# Reading an antibody interface, side chain by side chain

The surface our antibody covers is mostly loop, with short stretches of strand, and offers hydrophobic side chains, charges and exposed backbone. It belongs to a bacterial phage tail assembly chaperone-like domain-containing protein.

Target: MEHGFFHPSRGYWQTNSEPPQHILDGYPEGTVEVPLKPGANYEWDGLKWVQLPPPAPTEDEILSQRDALLKESDWTQLPDTPVDQSTWVTYRQELRDIPQQEGFPESVIWPTKPEQ

Starting antibody Fv: VH: QVQLTESGPGLVAPSQSLSITCTVSGFSLTKYFIHWVRQPPGKGLEWLVVINPNGRAGYNSALKSRLSISKDNSKSQVFLKMNSLQTDDTAMYYCARGFKFAYWGQGTTLTVSS VL: DIELTQSPATLSVTPGDSVSLSCRASQSVGSMLHWYQQKSHESPRLLIKYASDLDSGIPSRFSGSGSGTDFTLSINSVETEDFGMYFCQQIMDYPYTFGGGTKLEIK

Predicted structure:
Amino acid sequence: MEHGFFHPSRGYWQTNSEPPQHILDGYPEGTVEVPLKPGANYEWDGLKWVQLPPPAPTEDEILSQRDALLKESDWTQLPDTPVDQSTWVTYRQELRDIPQQEGFPESVIWPTKPEQ
Amino acid sequence: QVQLTESGPGLVAPSQSLSITCTVSGFSLTKYFIHWVRQPPGKGLEWLVVINPNGRAGYNSALKSRLSISKDNSKSQVFLKMNSLQTDDTAMYYCARGFKFAYWGQGTTLTVSS
Amino acid sequence: DIELTQSPATLSVTPGDSVSLSCRASQSVGSMLHWYQQKSHESPRLLIKYASDLDSGIPSRFSGSGSGTDFTLSINSVETEDFGMYFCQQIMDYPYTFGGGTKLEIK
Repeated sequence: MEHGFFHPSRGYWQTNSEPPQHILDGYPEGTVEVPLKPGANYEWDGLKWVQLPPPAPTEDEILSQRDALLKESDWTQLPDTPVDQSTWVTYRQELRDIPQQEGFPESVIWPTKPEQ
Repeated sequence: QVQLTESGPGLVAPSQSLSITCTVSGFSLTKYFIHWVRQPPGKGLEWLVVINPNGRAGYNSALKSRLSISKDNSKSQVFLKMNSLQTDDTAMYYCARGFKFAYWGQGTTLTVSS
Repeated sequence: DIELTQSPATLSVTPGDSVSLSCRASQSVGSMLHWYQQKSHESPRLLIKYASDLDSGIPSRFSGSGSGTDFTLSINSVETEDFGMYFCQQIMDYPYTFGGGTKLEIK
């Protein structure tokens, strides 16, 4: 089964089985066996795998989330809908204005969805 | 062939210090992590500390204030020290190699008793 | 600390029975979990690494399964040499905690 290795210049690699001694001897000096890497979002710090922070969201990711919320709330704009339409108009306008926020896209303040 | 052997004092008094040695053969301490694990009589296993090939250590934080670990690569020895011993530090102390923990020493018993 | 809860604490069986031992983690450990057998006055013996990978020289009647928080060690047709203690260990994060163990004993 798999074995994990790390070298500061080469990074992390795995093998399907324990390498025979002549292969181990060919690895760069400073290579160490490490636990299998838990996922792509981990970094080896010399002692353990440390989970990296999530990447900052892109503009496209934020706008996709915003567009989904606009679509989800389209029903509130129909005639005779039993909701306070002015509250929903304000909410939807705040969604449209997300790209104008000073923190966009890294630190977005999402408007609170109105109650029905 | 890969071997690990623990050695230590056997019996110590409370408040004294533990010093135990893991002697290894069949591999280099410059390529493998060495862990210390202990087991109180009739109880489960407790992971204590690890030392990497470069001599850096990762600790069980509950015990970190009392533990130190070091090694001598040329002598193939890893040293565990624990201060301020109490009777509940009485246990079998094992060293083990790597992150699969496939190789263990036979253990050395420490009894903390007046 | 990541706690590992093993159940049951004791299994009493007759040789030839098949058994399953449970290990539940307090948070996800992915597949970063090992299983050990320990007989009286011996050091632990690795059985299964990374949840399901049978260690070299371990009989095929042993198998491991699970990921995340729920793990199982299975022994198909228990033999007399299998009686003893069984421990799980997670290696996801410090401290690399062990479970409290399951004792497998003859009925």

Numbering runs sequentially along each chain, not by an antibody scheme. Every structure and change in binding here is predicted, not measured. Each candidate is made from, and compared with, the best design so far, called the parent.

## Candidate 1

Problem: Heavy Asn52 hydrogen-bonds to the target's Gly46 backbone and packs against its Leu47, which heavy Ala57 grazes. Light Asp93 forms a salt bridge with target Lys48. Is heavy Asn52Asp/heavy Ala57Val/light Asp93Ser likely to gain or lose affinity?

Solution: Likely to lose it. No reliable pose emerges. Serine cannot keep the salt bridge, but the three substitutions cannot be judged separately.

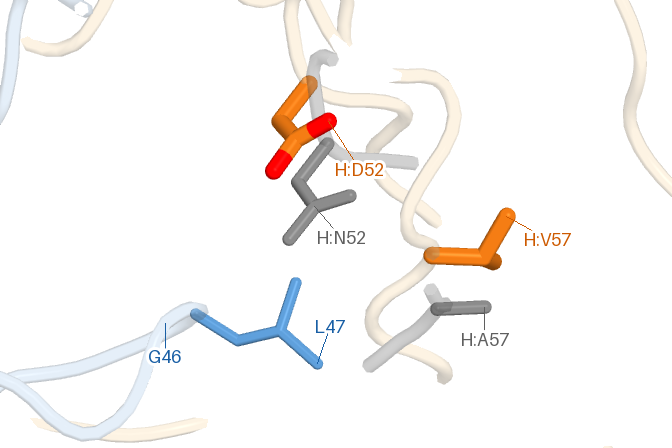
Heavy Asn52Asp/Ala57Val near target Gly46 and Leu47, with old side chains gray, new ones orange and target residues blue. Only one of the repeated predictions is pictured each time, with dashes for its possible hydrogen bonds; the description keeps to bonds found in a majority of the models.

## Candidate 2

Problem: Light Ile91, in CDR-L3, only brushes target Pro35. Should light Ile91Asp bind worse than the parent?

Solution: Yes, worse by prediction, with its placement uncertain. So faint a contact explains little, though burying a charge may be costly.

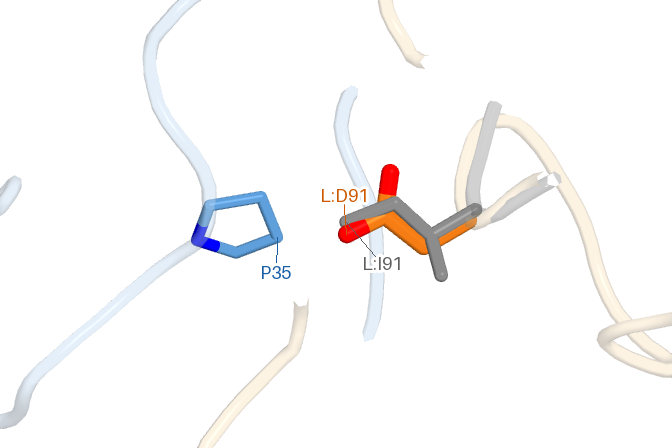
Light Ile91Asp near target Pro35.

## Candidate 3

Problem: Heavy Phe33, in CDR-H1, packs against target Val32, Trp44 and Leu47. Does heavy Phe33Met help or harm?

Solution: It harms predicted binding, and the pose becomes doubtful. Methionine is hydrophobic too, but a flexible chain probably fills this patch less well than a flat ring.

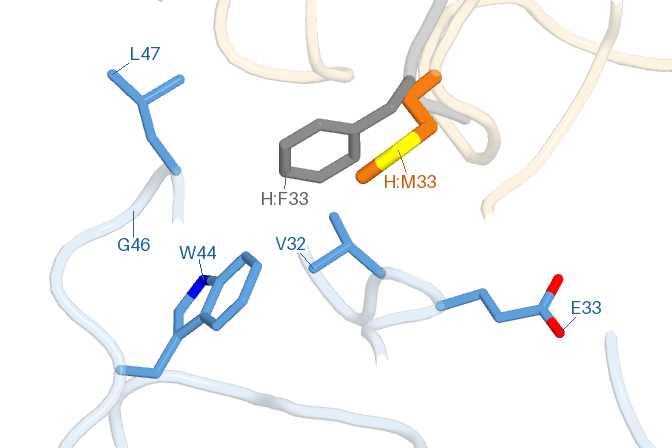
Heavy Phe33Met with target Val32, Trp44 and Leu47.

## Candidate 4

Problem: Heavy Phe33His puts a different ring against the same three target residues. Is affinity likely to rise or fall?

Solution: Likely to fall, again without a dependable pose. Histidine is smaller and more polar, so the patch seems to want both ring shape and hydrophobicity.

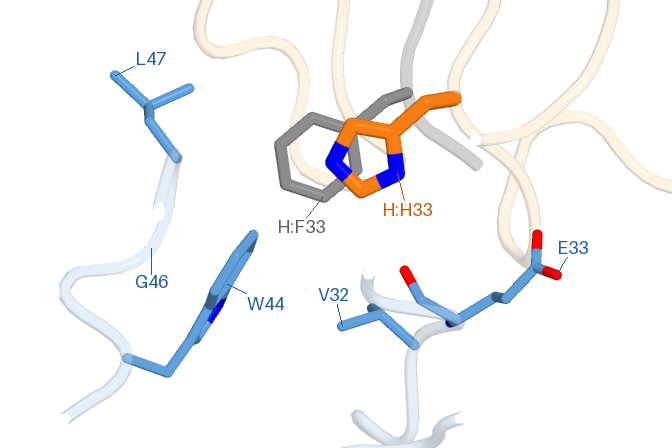
Heavy Phe33His with target Val32, Trp44 and Leu47.

## Candidate 5

Problem: Heavy Arg56, in CDR-H2, hydrogen-bonds to the target's Asp45 backbone and rests on its Leu47. Should heavy Arg56Lys bind worse?

Solution: No, it should bind about the same, and the parent stays. Lysine keeps the packing without the hydrogen bond, suggesting that this bond adds little.

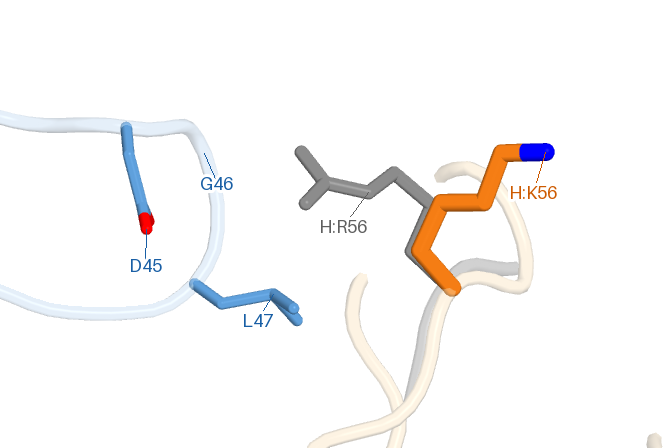
Heavy Arg56Lys beside target Asp45 and Leu47.

## Candidate 6

Problem: Heavy Phe99, in CDR-H3, lies against target Val34, Pro35 and Trp44. Plainly, does heavy Phe99Met help or harm?

Solution: It is predicted to harm, leaving no trustworthy pose. Aromatic rings stack well on proline and tryptophan, which methionine may imitate poorly.

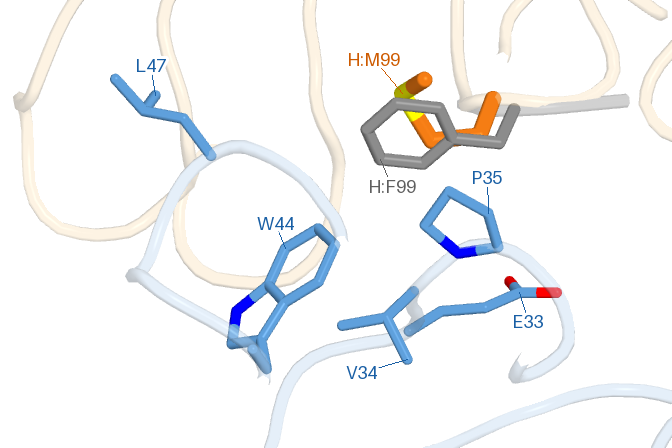
Heavy Phe99Met with target Val34, Pro35 and Trp44.

## Candidate 7

Problem: Heavy Lys31, in CDR-H1, skims target Thr31, Val32 and Glu33. Is heavy Lys31Arg likely to gain or lose affinity?

Solution: Likely to gain a great deal, and it becomes the parent. Arginine hydrogen-bonds to the backbone of target Leu24 and Thr31, while its main chain bonds to that of target Glu33. The charge is unchanged, so the likely advantage is a broad guanidinium group that reaches several carbonyls at once.

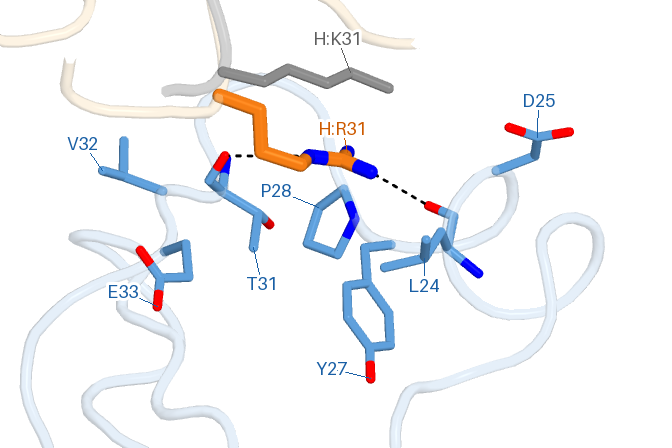
Heavy Lys31Arg with target Leu24, Thr31 and Glu33.

## Candidate 8

Problem: Heavy Arg31 makes those bonds. Heavy Phe99 covers target Val34 and Pro35, its backbone bonding to target Glu33. Light Tyr94 packs against target Leu47 and Lys48 and bonds to the Leu47 backbone. Should heavy Arg31Gly/heavy Phe99Leu/light Tyr94His bind worse?

Solution: Yes, far worse in the prediction, with no settled pose. Losing arginine's bonds is a plausible cause, but two aromatic contacts change as well.

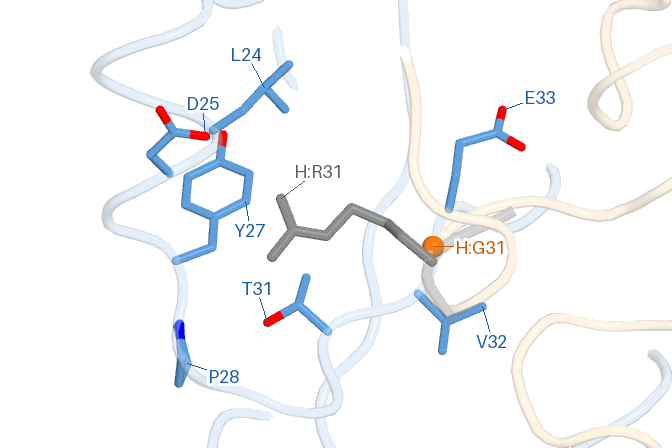
Heavy Arg31Gly, laid onto the parent's pose, near target Leu24, Thr31 and Glu33.

## Candidate 9

Problem: Light Tyr94Phe removes only the hydroxyl from the CDR-L3 ring lying on target Leu47 and Lys48. Does it help or harm?

Solution: Neither, by prediction, so tyrosine stays. The bond to the target's Leu47 backbone goes but both packing contacts survive, implying that the ring does the work.

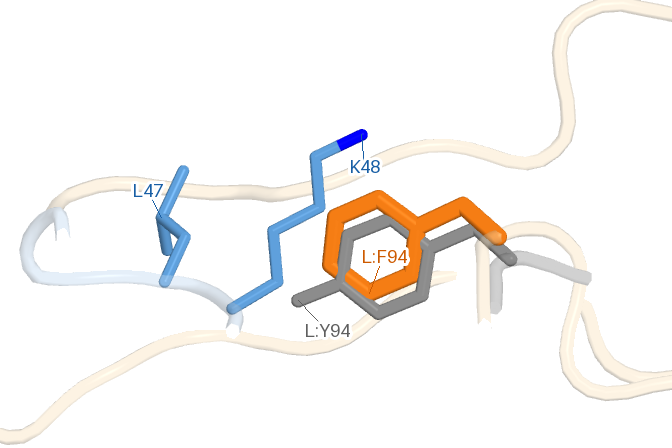
Light Tyr94Phe against target Leu47 and Lys48.

## Candidate 10

Problem: Heavy Phe33 covers target Val32, Trp44 and Leu47, heavy Ala57 grazes that leucine, and heavy Lys100 packs against and hydrogen-bonds to target His3. Is heavy Phe33Gly/Ala57Asn/Lys100Asp likely to gain or lose affinity?

Solution: Likely to lose heavily, and no convincing pose remains. Glycine would empty the hydrophobic patch, and aspartate could repel nearby target glutamates, but neither effect is isolated.

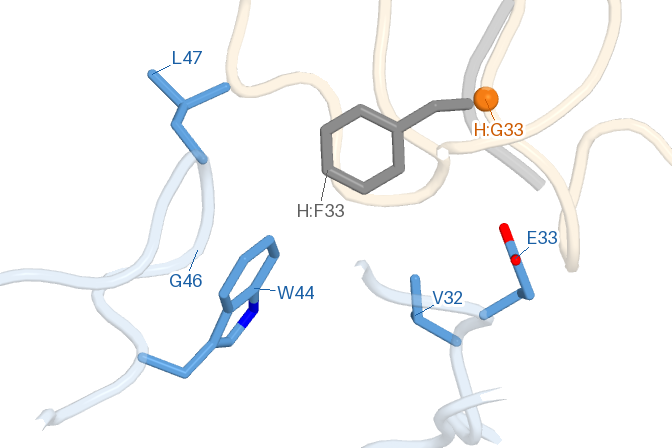
Heavy Phe33Gly, overlaid on the parent's pose, with target Val32, Trp44 and Leu47.

## Candidate 11

Problem: Return to light Tyr94 and its contacts with target Leu47 and Lys48. Should light Tyr94Lys bind worse than the parent?

Solution: Yes, it is expected to bind far worse, its position unresolved. Unlike phenylalanine, lysine gives up the ring, and it probably sets like charge against target Lys48.

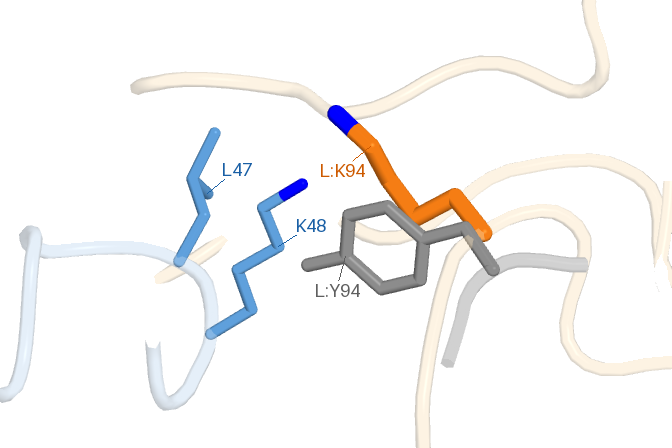
Light Tyr94Lys near target Leu47 and Lys48.

## Candidate 12

Problem: Heavy Pro53 packs against target Val32, light Gly30 makes no consistent contact, and light Asp53 sits near the like charge of target Glu2. Does heavy Pro53Gln/light Gly30Leu/light Asp53His help or harm?

Solution: It helps predicted binding, and all three carry forward. Glutamine still meets target Val32, leucine packs against target Pro38 and Tyr42, and histidine brushes target Met1. Heavy Arg31 also gains a bond to the target's Tyr27 backbone. New packing and relieved repulsion are both plausible, and the credit cannot be divided.

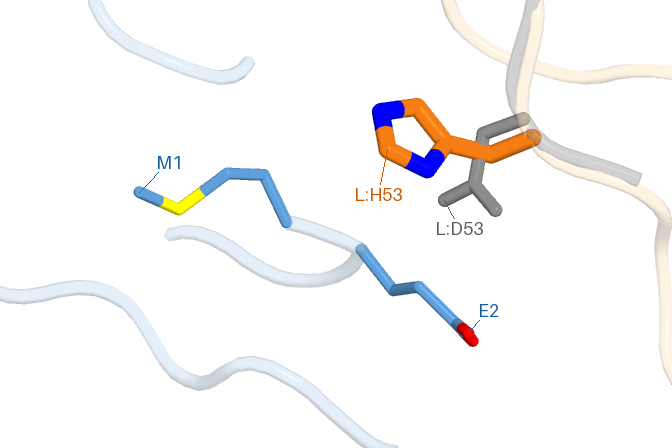
Light Asp53His beside target Met1 and Glu2.

## Candidate 13

Problem: Heavy Lys100, in CDR-H3, leans on target His3 and hydrogen-bonds to it. Is heavy Lys100Thr likely to gain or lose affinity?

Solution: Likely to gain, making it the new parent. Threonine keeps the packing without the bond. Elsewhere, heavy Arg31 picks up bonds to the backbone of target Pro28 and Thr31, and heavy Tyr32 settles against target Leu24. Perhaps the shorter side chain lets CDR-H1 seat more closely.

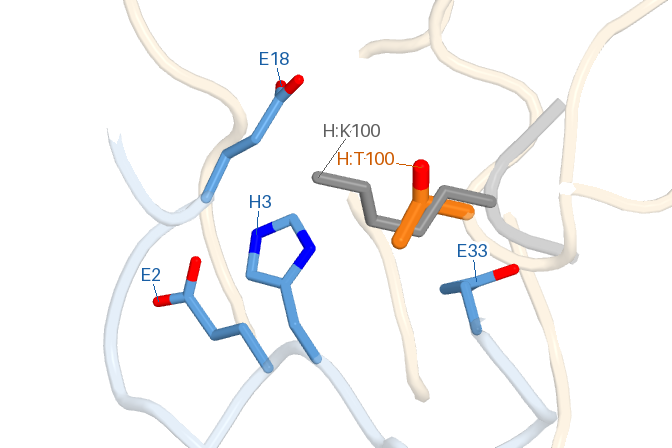
Heavy Lys100Thr near target Glu2, His3, Glu18 and Glu33.

## Candidate 14

Problem: Heavy Tyr32 packs against target Leu24 and Glu33. Should heavy Tyr32Val bind worse?

Solution: Yes, predicted binding weakens. Valine merely grazes target Val32, and heavy Arg31 loses its bonds to target Pro28 and Thr31 and its packing on the latter. The ring apparently helps position its neighbour.

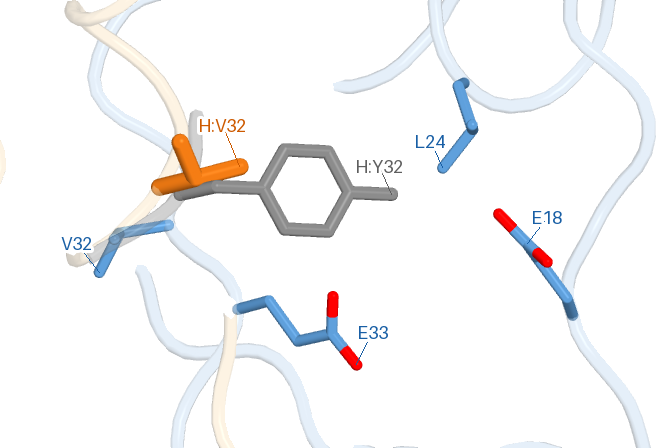
Heavy Tyr32Val with target Leu24, Val32 and Glu33.

## Candidate 15

Problem: Light His53, in CDR-L2, now rests against target Glu2. Does light His53Asn help or harm?

Solution: Neither, as modelled, and histidine stays. Asparagine keeps the contact, suggesting that a neutral polar side chain suffices.

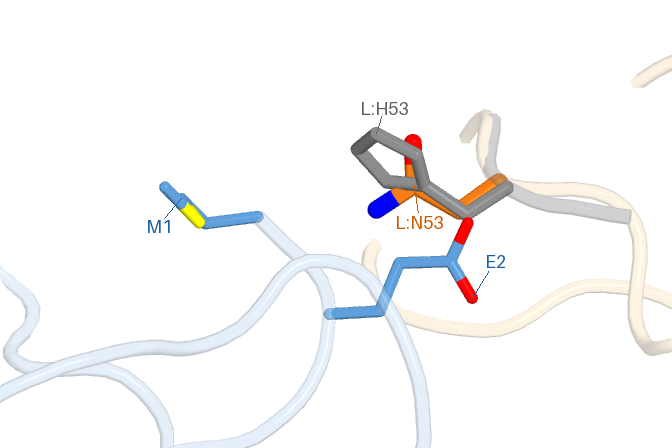
Light His53Asn beside target Met1 and Glu2.

## Candidate 16

Problem: Heavy Asn52 contacts target Gly46 and Leu47, heavy Phe99 lies along target Glu33, Val34 and Pro35, and light Asp93 pairs with target Lys48. Is heavy Asn52Trp/heavy Phe99Tyr/light Asp93Trp likely to gain or lose affinity?

Solution: Likely to lose a great deal, with no credible pose. All three side chains grow and the salt bridge is forfeited, so crowding or lost polar contacts could be responsible.

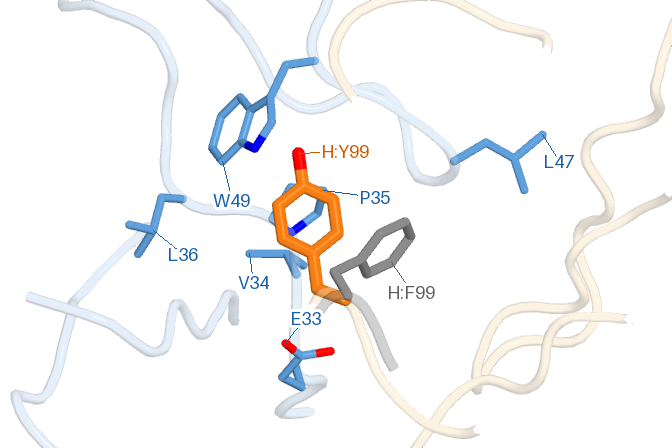
Heavy Phe99Tyr, laid onto the parent's pose, with target Glu33, Val34 and Pro35.

## Candidate 17

Problem: Heavy Asn52 bonds to the target's Gly46 backbone and touches its Leu47. Heavy Arg97 forms a salt bridge with target Glu18, and light Tyr50 packs against target Leu36 and bonds to its backbone. Should heavy Asn52His/heavy Arg97Lys/light Tyr50Phe bind worse?

Solution: Yes, far worse by prediction, and the pose is unreliable. Three polar contacts may be disturbed together, so no single culprit emerges.

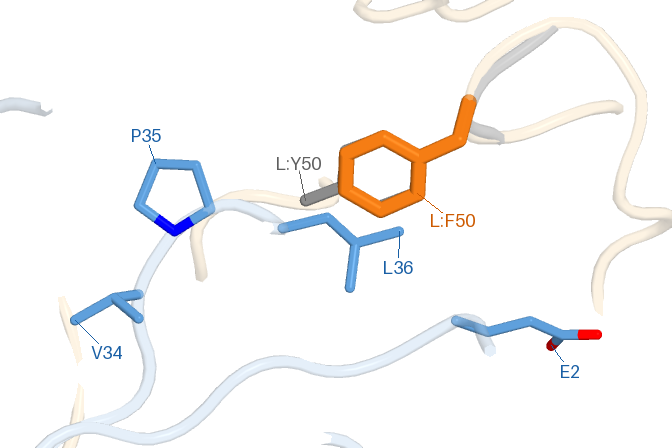
Light Tyr50Phe, overlaid on the parent's pose, near target Pro35 and Leu36.

## What this target wants

The best design is candidate 13, carrying heavy Lys31Arg/Pro53Gln/Lys100Thr and light Gly30Leu/Asp53His. It is predicted to bind far better than the start, with a confidently modelled interface.

Final design: VH: QVQLTESGPGLVAPSQSLSITCTVSGFSLTRYFIHWVRQPPGKGLEWLVVINQNGRAGYNSALKSRLSISKDNSKSQVFLKMNSLQTDDTAMYYCARGFTFAYWGQGTTLTVSS VL: DIELTQSPATLSVTPGDSVSLSCRASQSVLSMLHWYQQKSHESPRLLIKYASHLDSGIPSRFSGSGSGTDFTLSINSVETEDFGMYFCQQIMDYPYTFGGGTKLEIK

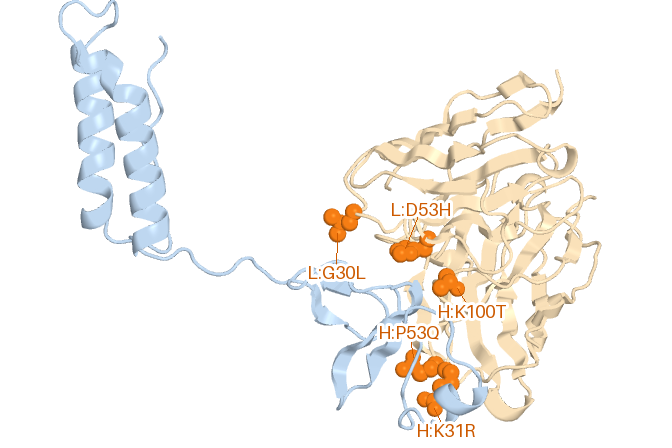
The final complex, with the target pale blue, the binder pale orange and side chains that differ from the start as orange spheres.

The predictions favor arginine at heavy 31, bonding to the backbone of target Leu24, Tyr27, Pro28 and Thr31, with heavy Tyr32 beside it. They favor phenylalanine at heavy 33 and 99, over the hydrophobic surface around target Val32, Val34, Pro35, Trp44 and Leu47. Light 94 appears to need tyrosine or phenylalanine, and threonine outdoes lysine at heavy 100. Heavy 56 tolerates arginine or lysine, and light 53 histidine or asparagine.

Heavy Gln53 and light Leu30 have support only as part of a group. Heavy Asn52 and Arg97 and light Tyr50 and Asp93 look worth keeping, though they too change only in combinations.

The predictions argue against methionine at heavy 33 or 99, histidine at heavy 33, valine at heavy 32, aspartate at light 91 and lysine facing target Lys48 from light 94.